The target was the anti-sigma factor antagonist from a Planctomycetaceae bacterium.

Target sequence: MSNESRITMQNEGDVLILEIQEPRISEGLVIEALSSELEIILQDSKYKKVLLDLHQVELMSSGMLSVLVRLYRELAERNGRFALCGVRPSVQKVFQITRLDQLFRIEPDVIYGISRLNK

Starting nanobody binder, numbered sequentially along the chain: QVQLVESGGGLVQAGGTLKLSCAASGSTSSIVLMAWYRQAPGKQRELVASILLGFLIEYADSVKGRFTISKDNAENTLYLRMNSLKPEDTAVYYCKAISDIDFDLYRYWGQGTQVTVSS

This is the structural model for those sequences.
């Protein structure tokens, strides 16, 4: 039975890279599943530099933004760092309309994301 | 490098209205969150209202519908309009700001302003 995670985890040094495997993040059940999986992963407070890679995401509704704001707040509370990368133009508009591009550090790809988190 | 100065506190009868101000000065462009907290004698300091990025607002349940937080971005001034004041709103009200400078979070507090609500 396939029980595939919607998130792939990789470590590069002390940076935790979370690649989202869902191309369309618009349904409430998908958003809830992603939120729950992220919550479980980040229960481990050793993760202080987190890069969320959205390069496979083709569509994202505003419902997912509340999950991302919560991640920002949780990382900020533990004095960690949170960045995004691989945001497609179709998804970039969601951040711009909501002005969350002023809050989030959004980099072109994983390489730039890691560099930003290691500043 | 952020200084916060509260004003507008005072003595008011129950049912009255007050408007608190918090003027922010210094390196204000990095401020991502501003908030009002209050501390009654013998109690812990508690969140009253917060505003993230000048538009994402939260209120404590005890003040919803009675208090309104707002921010003038041009003046870098945070406001709290308090309507239908009750004796239990009596407290020292503090302004808080959080700056995010390339993942370094800085937390600033004002000196507080006394609000006293008489029955």
């Amino acid at each position: 039975m396939s029980n595939e995670s919607r998130i792939t985890m990789q470590n590069e040094g002390d940076v935790l890279i979370l690649e989202i495997q869902e191309p369309r993040i618009s349904e409430g059940l998908v958003i809830e599943a992603l939120s729950s999986e992220l919550e479980i992963i980040l229960q481990d407070s050793k993760y202080k530099k987190v890069l969320l890679d959205l390069h496979q995401v083709e569509l994202m509704s505003s419902g997912m933004l509340s999950v991302l704001v919560r991640l920002y707040r949780e990382l900020a509370e533990r004095n960690g760092r949170f960045a995004l990368c691989g945001v497609r133009p179709s998804v970039q508009k969601v951040f711009q309309i909501t002005r969350l591009d002023q809050l989030f550090r959004i980099e072109p790809d994983v390489i730039y994301g890691i560099s930003r988190l290691n500043k | 490098q952020v200084q916060l100065v509260e004003s507008g506190g005072g003595l008011v009868q129950a049912g009255g209205t007050l408007k608190l101000s918090c003027a922010a000065s210094g390196s204000t462009s990095s401020i991502v969150l501003m908030a009002w907290y209050r501390q009654a004698p013998g109690k812990q300091r508690e969140l009253v209202a917060s505003i993230l990025l000048g538009f994402l607002i939260e209120y404590a349940d005890s003040v919803k519908g009675r208090f309104t937080i707002s921010k003038d971005n041009a003046e870098n001034t945070l406001y709290l309009r308090m309507n239908s004041l009750k004796p239990e709103d009596t407290a020292v009200y503090y302004c808080k700001a959080i700056s995010d400078i390339d993942f370094d979070l800085y937390r600033y507090w004002g000196q507080g302003t006394q609000v006293t609500v008489s029955s």

All structures and binding effects described here were computed, and however plausible, they remain unmeasured predictions.

## Step 1: position 103

The binder mutation p.Phe103Trp, in CDR3, was predicted to impair binding. Phe103 had rested against Arg81, Arg105, Arg116 and Leu117 of the target. The variant could not be placed reliably, so the idea that this site lacked room for an indole remained an inference. The starting design stayed as the parent.

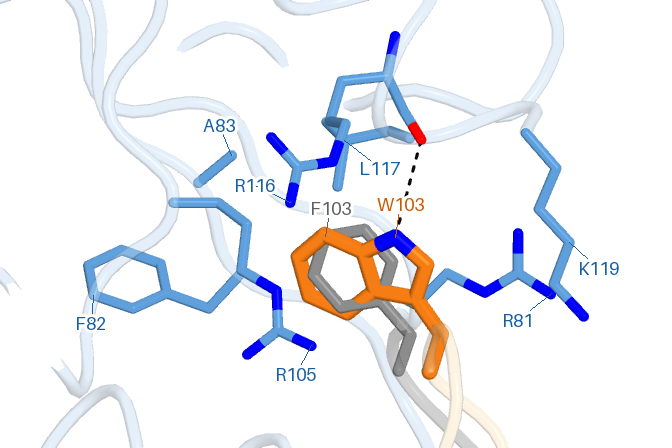
The binder's p.Phe103Trp, with the old side chain in gray, the new one in orange and target residues, including Arg81, Arg105, Arg116 and Leu117, in blue. Throughout, dashed lines are the polar contacts of just the one model drawn; the text follows the consensus of the predictions, so the two can differ.

## Step 2: positions 55 and 56

With p.Phe55Trp and p.Leu56Trp in CDR2, the design was expected to be a stronger binder. Phe55 had only grazed target Thr98, and Leu56 had held no stable contact. Trp55 lay against the target's Thr98 and Arg99, while Trp56 covered its Leu65, Ser66, Val69, Thr98 and Leu100. The large rings probably buried a mostly nonpolar helical surface that had been underused. Binder Leu33, Tyr37 and Leu52 also gained contacts, with target Arg73, Glu77 and Val69 respectively. Both mutations entered the parent.

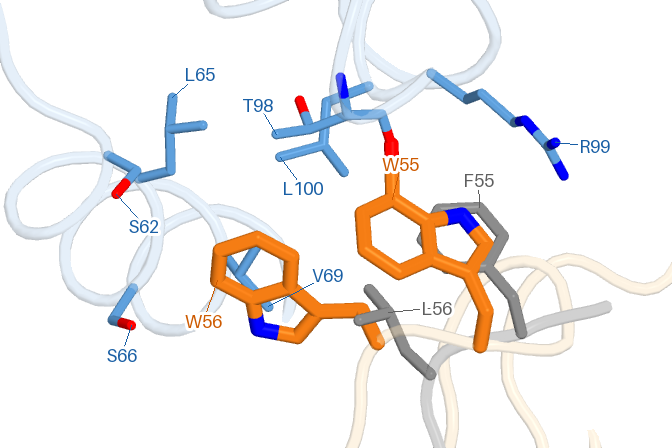
Mutations p.Phe55Trp and p.Leu56Trp beside target Leu65, Ser66, Val69, Thr98, Arg99 and Leu100.

## Step 3: positions 53 and 96

The pair p.Leu53Tyr (CDR2) and p.Lys96Tyr (CDR3) scored far below the parent. Leu53 had nestled against target Leu100 and Leu103, and Lys96 had formed a salt bridge with target Glu77. No dependable pose emerged. Crowding at the leucines, loss of the charge pair, or both could have been responsible, and neither mutation was kept.

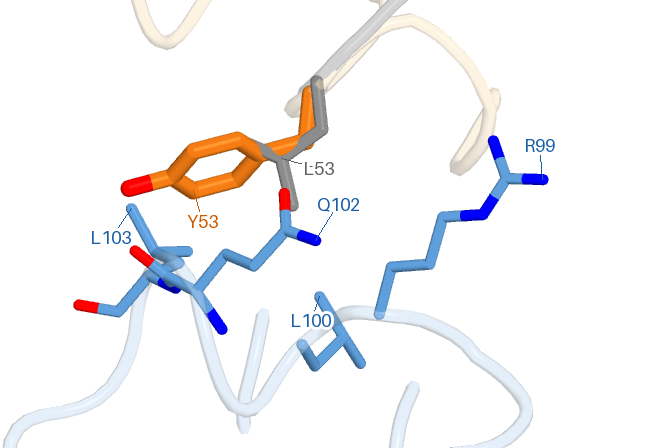
Mutation p.Leu53Tyr, laid onto the parent's pose, near target Leu100 and Leu103.

## Step 4: position 96

The variant carrying p.Lys96Arg was predicted to bind much more tightly. Arginine preserved the salt bridge to target Glu77, perhaps with better geometry from its broad guanidinium group. Binder Ile98 gained contact with target Ala76 and Glu77, and binder Asp102 gained a backbone hydrogen bond with target Lys119, although binder Arg107 lost its hydrogen bonds to target Ala76 and Asn79. The benefit may therefore have come partly from a resettling of CDR3. This variant became the parent.

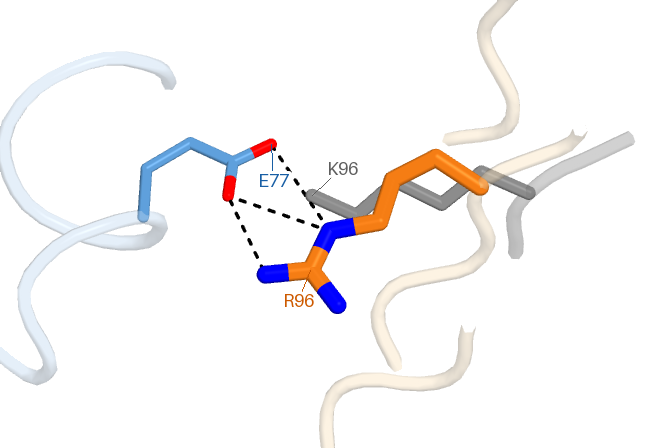
Mutation p.Lys96Arg opposite target Glu77.

## Step 5: positions 55, 100, 103 and 105

Combining p.Trp55Tyr, p.Asp100Trp, p.Phe103Glu and p.Leu105Tyr put the design far behind in the prediction. In the parent, Asp100 had bonded to target Tyr72 and Arg105, Leu105 had touched target Ala76 and Asn79, and Phe103 had lain among target residues including Phe82 and Leu117. Glutamate might have suited the arginines nearby but could not supply a nonpolar ring. With no trustworthy pose, no single cause could be identified, and the set was discarded.

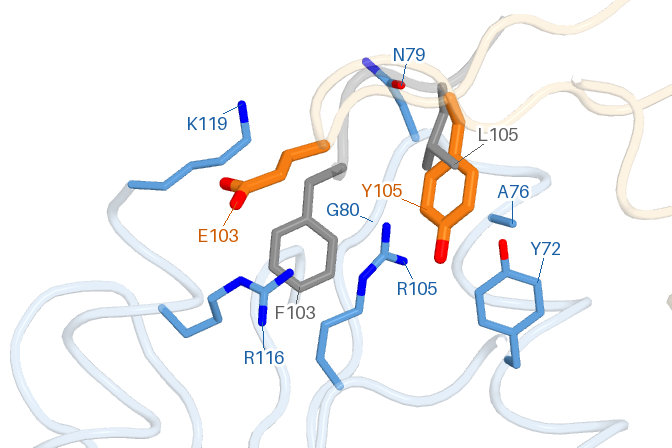
Mutations p.Phe103Glu and p.Leu105Tyr, laid onto the parent's pose, near target Tyr72, Ala76, Arg105 and Arg116.

## Step 6: positions 56 and 105

Together, p.Trp56Gly and p.Leu105Arg were predicted to impair binding severely. Glycine vacated the target patch around Leu65, Val69 and Leu100 and merely brushed its Arg73. Binder Arg105 kept contact with target Ala76 and hydrogen-bonded to the backbone of target Gly80. The pose shifted, and binder Val32, Leu33 and Tyr37 lost contacts. Removal of the tryptophan was a likely, though not isolated, cause. The parent was retained.

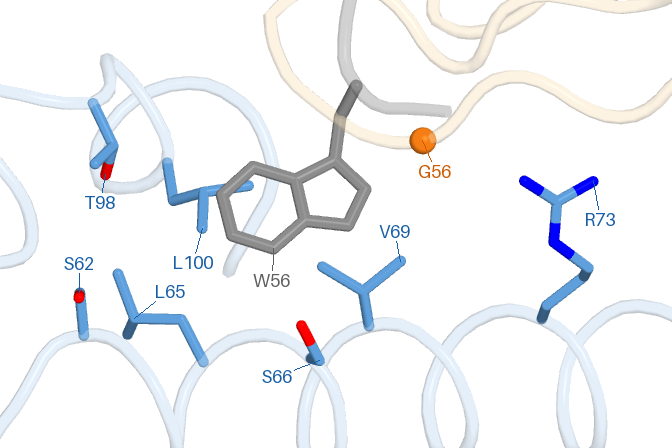
Mutation p.Trp56Gly over target Leu65, Ser66, Val69, Arg73, Thr98 and Leu100.

## Step 7: position 107

On its own, the CDR3 mutation p.Arg107Asn gave what was expected to be a much weaker binder. Arg107 had lain along target Glu77 and Asn79, hydrogen-bonding to the Glu77 backbone. The variant's placement was uncertain; the shorter, neutral side chain may have been unable to hold this edge of the interface in this parent. It was not adopted.

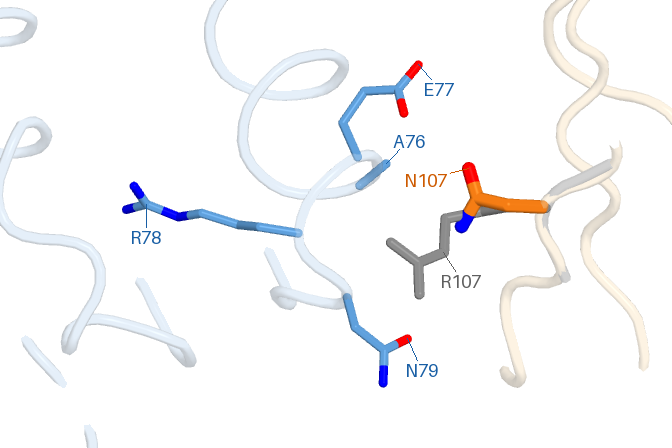
Mutation p.Arg107Asn, laid onto the parent's pose, beside target Ala76, Glu77 and Asn79.

## Step 8: positions 30, 96, 105 and 107

A design with p.Ser30Gly, p.Arg96Lys, p.Leu105Phe and p.Arg107Asn came out ahead in the prediction. Position 30, in CDR1, made no lasting contact before or after, and Lys96 maintained the salt bridge to target Glu77. Where Leu105 had touched target Ala76 and Asn79, Phe105 spread across target Tyr72, Ala76, Gly80 and Arg81. Asn107 touched target Glu77 and hydrogen-bonded to the backbone of target Ala76.

Target Arg81 also gained a backbone hydrogen bond with binder Phe103 and a salt bridge with binder Asp104, while binder Asp102 lost its salt bridge to target Arg116. The broader ring at 105 may have reseated the loop so that asparagine became acceptable at 107, but no variant isolated this effect. All four mutations were carried forward.

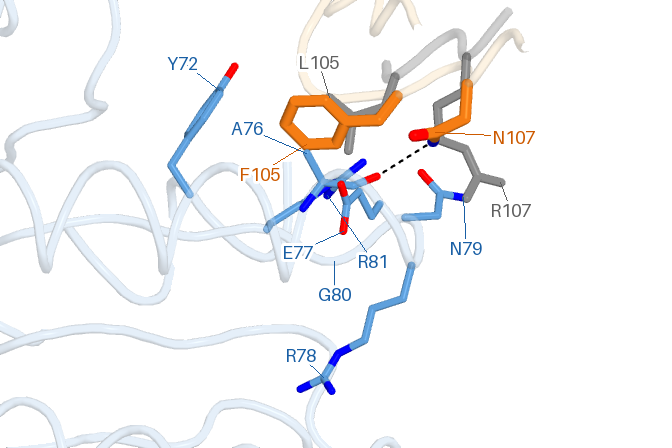
Mutations p.Leu105Phe and p.Arg107Asn against target Tyr72, Ala76, Glu77, Gly80 and Arg81.

## Step 9: position 52

The CDR2 mutation p.Leu52Met left predicted binding essentially unchanged. Methionine still met target Tyr72 and Leu103 but no longer Val69, and binder Phe105 picked up target Asn79. One nonpolar side chain apparently served as well as the other, and the parent kept leucine.

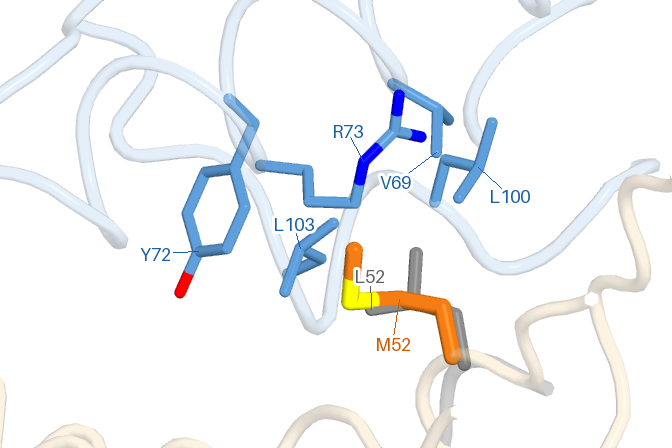
Mutation p.Leu52Met among target Val69, Tyr72 and Leu103.

## Step 10: positions 32, 56, 102 and 105

The combination of p.Val32Asp, p.Trp56Leu, p.Asp102Gly and p.Phe105Leu was predicted to bind far more weakly. In CDR1, Asp32 lost valine's contact with target Tyr72 and put a charge beside target Leu103. Leu56 reached only target Val69, Gly102 lacked the backbone bond with target Lys119, and Leu105 fell short of target Gly80 and Arg81. A new salt bridge from binder Glu58 to target Arg73 evidently did not offset these losses, and the set was dropped.

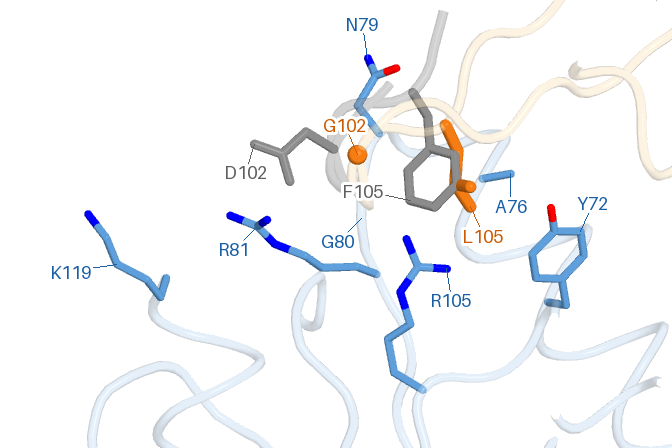
Mutations p.Phe105Leu and p.Asp102Gly near target Tyr72, Ala76, Arg81, Arg105 and Lys119.

## Step 11: positions 55, 100, 105 and 107

With p.Trp55Met, p.Asp100Glu, p.Phe105Leu and p.Asn107Gln, the design scored far below the parent. It also adopted a different pose. Met55 moved from the target's Arg99 to its Ser66, Val69 and Arg73, Glu100 went to target Ser61 and Ser62, and Leu105 and Gln107 settled around target Ile97. These contacts reflected the relocation and said little about any one mutation. None was kept.

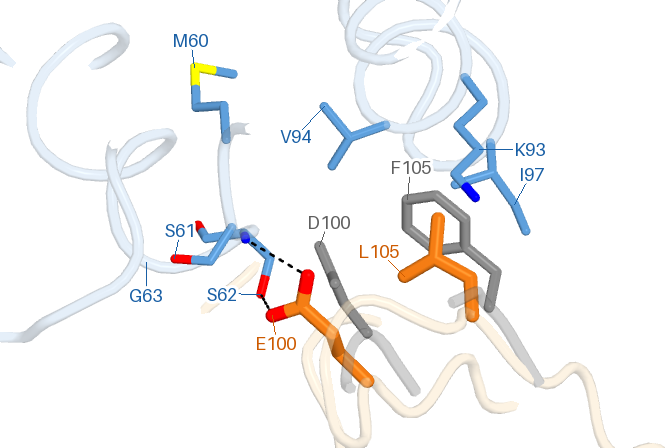
Mutations p.Phe105Leu and p.Asp100Glu, with the old binder laid onto the new pose, near target Ser61, Ser62, Lys93, Val94 and Ile97.

## Step 12: position 32

Introducing p.Val32Asn yielded a design expected to be a weaker binder. Valine had touched both Tyr72 and Leu103 of the target, whereas asparagine touched only Leu103, and binder Phe103 and Phe105 each lost an interaction with target Arg81. A polar amide probably suited this nonpolar spot poorly, so valine stayed.

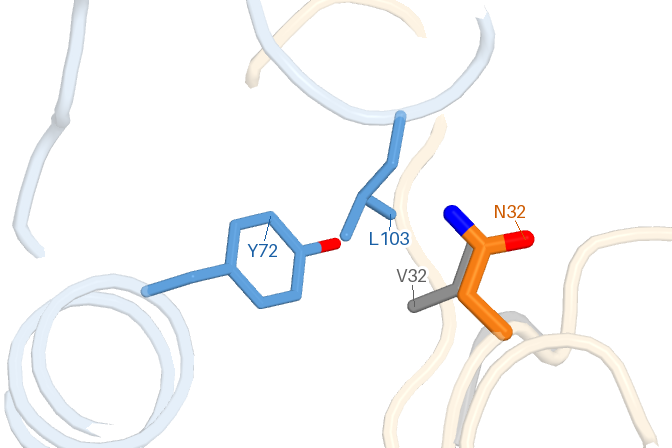
Mutation p.Val32Asn next to target Tyr72 and Leu103.

## Step 13: positions 32 and 55

The double mutant p.Val32Ile and p.Trp55Phe came out behind in the prediction. Ile32 kept target Tyr72 but lost target Leu103, while Phe55 leaned on target Arg99 as tryptophan had. Either a poorer fit at 32 or the smaller ring at 55 could have accounted for the result. The parent was unchanged.

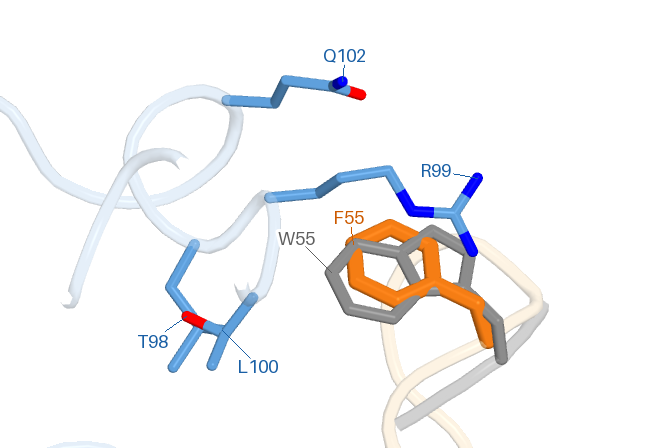
Mutation p.Trp55Phe beside target Thr98, Arg99 and Leu100.

## Step 14: position 102

The single mutation p.Asp102Val was predicted to impair binding sharply. The backbone hydrogen bond with target Lys119 disappeared, and valine only skimmed target Arg105. Binder Phe103, Asp104 and Phe105 all lost interactions with target Arg81. This spread suggested that aspartate helped shape the loop, and its charge may also have suited the basic surroundings. Valine was rejected.

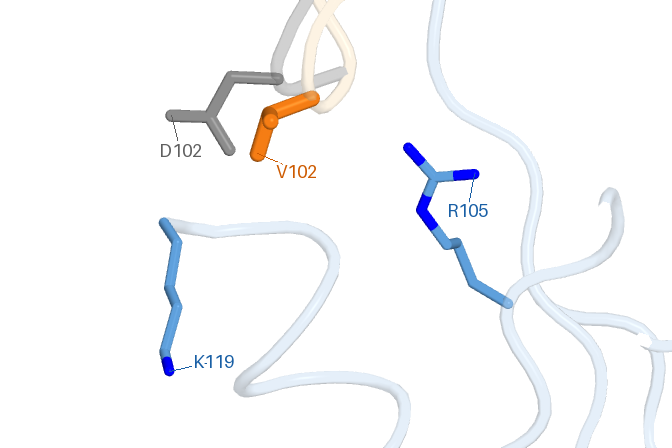
Mutation p.Asp102Val near target Arg105 and Lys119.

## Step 15: positions 32, 53, 55 and 103

The variant bearing p.Val32Ala, p.Leu53Ile, p.Trp55Leu and p.Phe103Lys was predicted to bind much more weakly. Ala32 scarcely reached target Tyr72 and Leu103, although Ile53 and Leu55 both contacted target Arg99. Lys103 stayed by target Arg81 and bonded to the backbone of target Lys119, but gave up the target's Arg105, Arg116 and Leu117. Lost packing and a positive charge in a basic region were plausible contributors. The set was not retained.

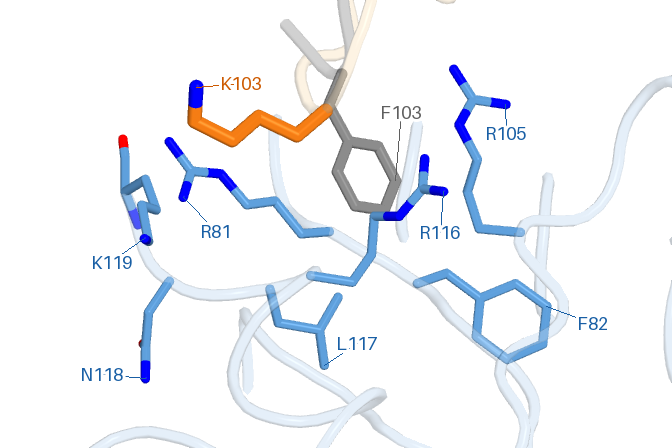
Mutation p.Phe103Lys among target Arg81, Arg105, Arg116, Leu117 and Lys119.

## Step 16: positions 52 and 100

Paired, p.Leu52Phe and p.Asp100Ala scored about level with the parent. Phe52 added target Arg73 to leucine's contacts, while Ala100 forfeited the hydrogen bond to target Tyr72 and the salt bridge to target Arg105. Either the gain offset the loss or neither mattered much. The parent stood.

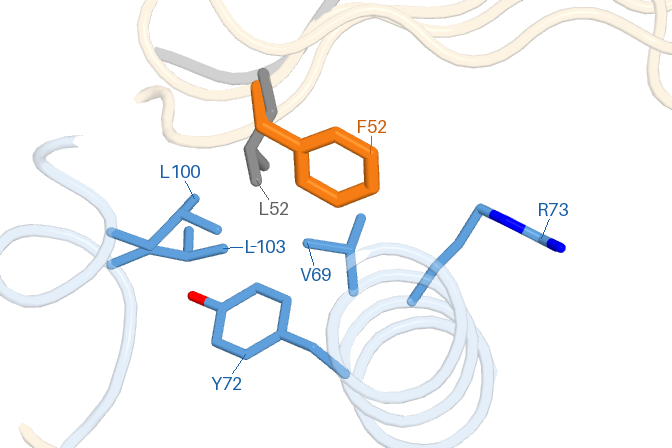
Mutation p.Leu52Phe among target Val69, Tyr72, Arg73 and Leu103.

## Final design and the target's preferences

The best design was that of step 8, which carried p.Ser30Gly, p.Phe55Trp, p.Leu56Trp, p.Leu105Phe and p.Arg107Asn relative to the start. It was predicted to bind far more tightly than the starting nanobody, with a confidently modelled interface.

Final sequence: QVQLVESGGGLVQAGGTLKLSCAASGSTSGIVLMAWYRQAPGKQRELVASILLGWWIEYADSVKGRFTISKDNAENTLYLRMNSLKPEDTAVYYCKAISDIDFDFYNYWGQGTQVTVSS

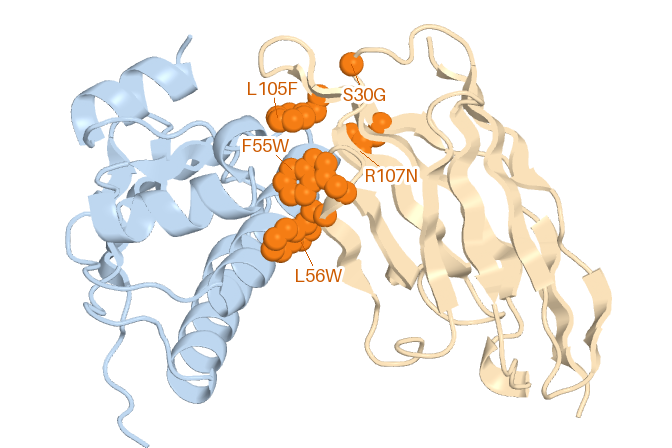
The whole final complex, with the target in pale blue, the binder in pale orange and side chains that differ from the start as orange spheres.

The predictions favored nonpolar coverage of the target's helices. Tryptophans at binder positions 55 and 56, tested as a pair, served the target's Arg99 and its Leu65, Val69 and Leu100 patch. Binder Val32, Leu52 and Leu53 gathered around target Leu103, with valine preferred at 32 and some latitude for other nonpolar residues at 52.

In CDR3, the predictions favored phenylalanine at 103 against the target's arginines and Leu117, phenylalanine at 105 over its Tyr72 and Ala76, aspartate at 102, and a positive residue at 96 facing its Glu77. Arginine at 96 was the better choice when tested alone and was not retried in the final design. Asn107 was favored only alongside other mutations, and Asp100 could be spared when Phe52 was present.

The predictions argued against a polar residue at 32, valine at 102 and tryptophan at 103. They also disfavored every combination that shrank binder Trp55, Trp56 or Phe105, placed a charge at 103, or removed the charge at 96.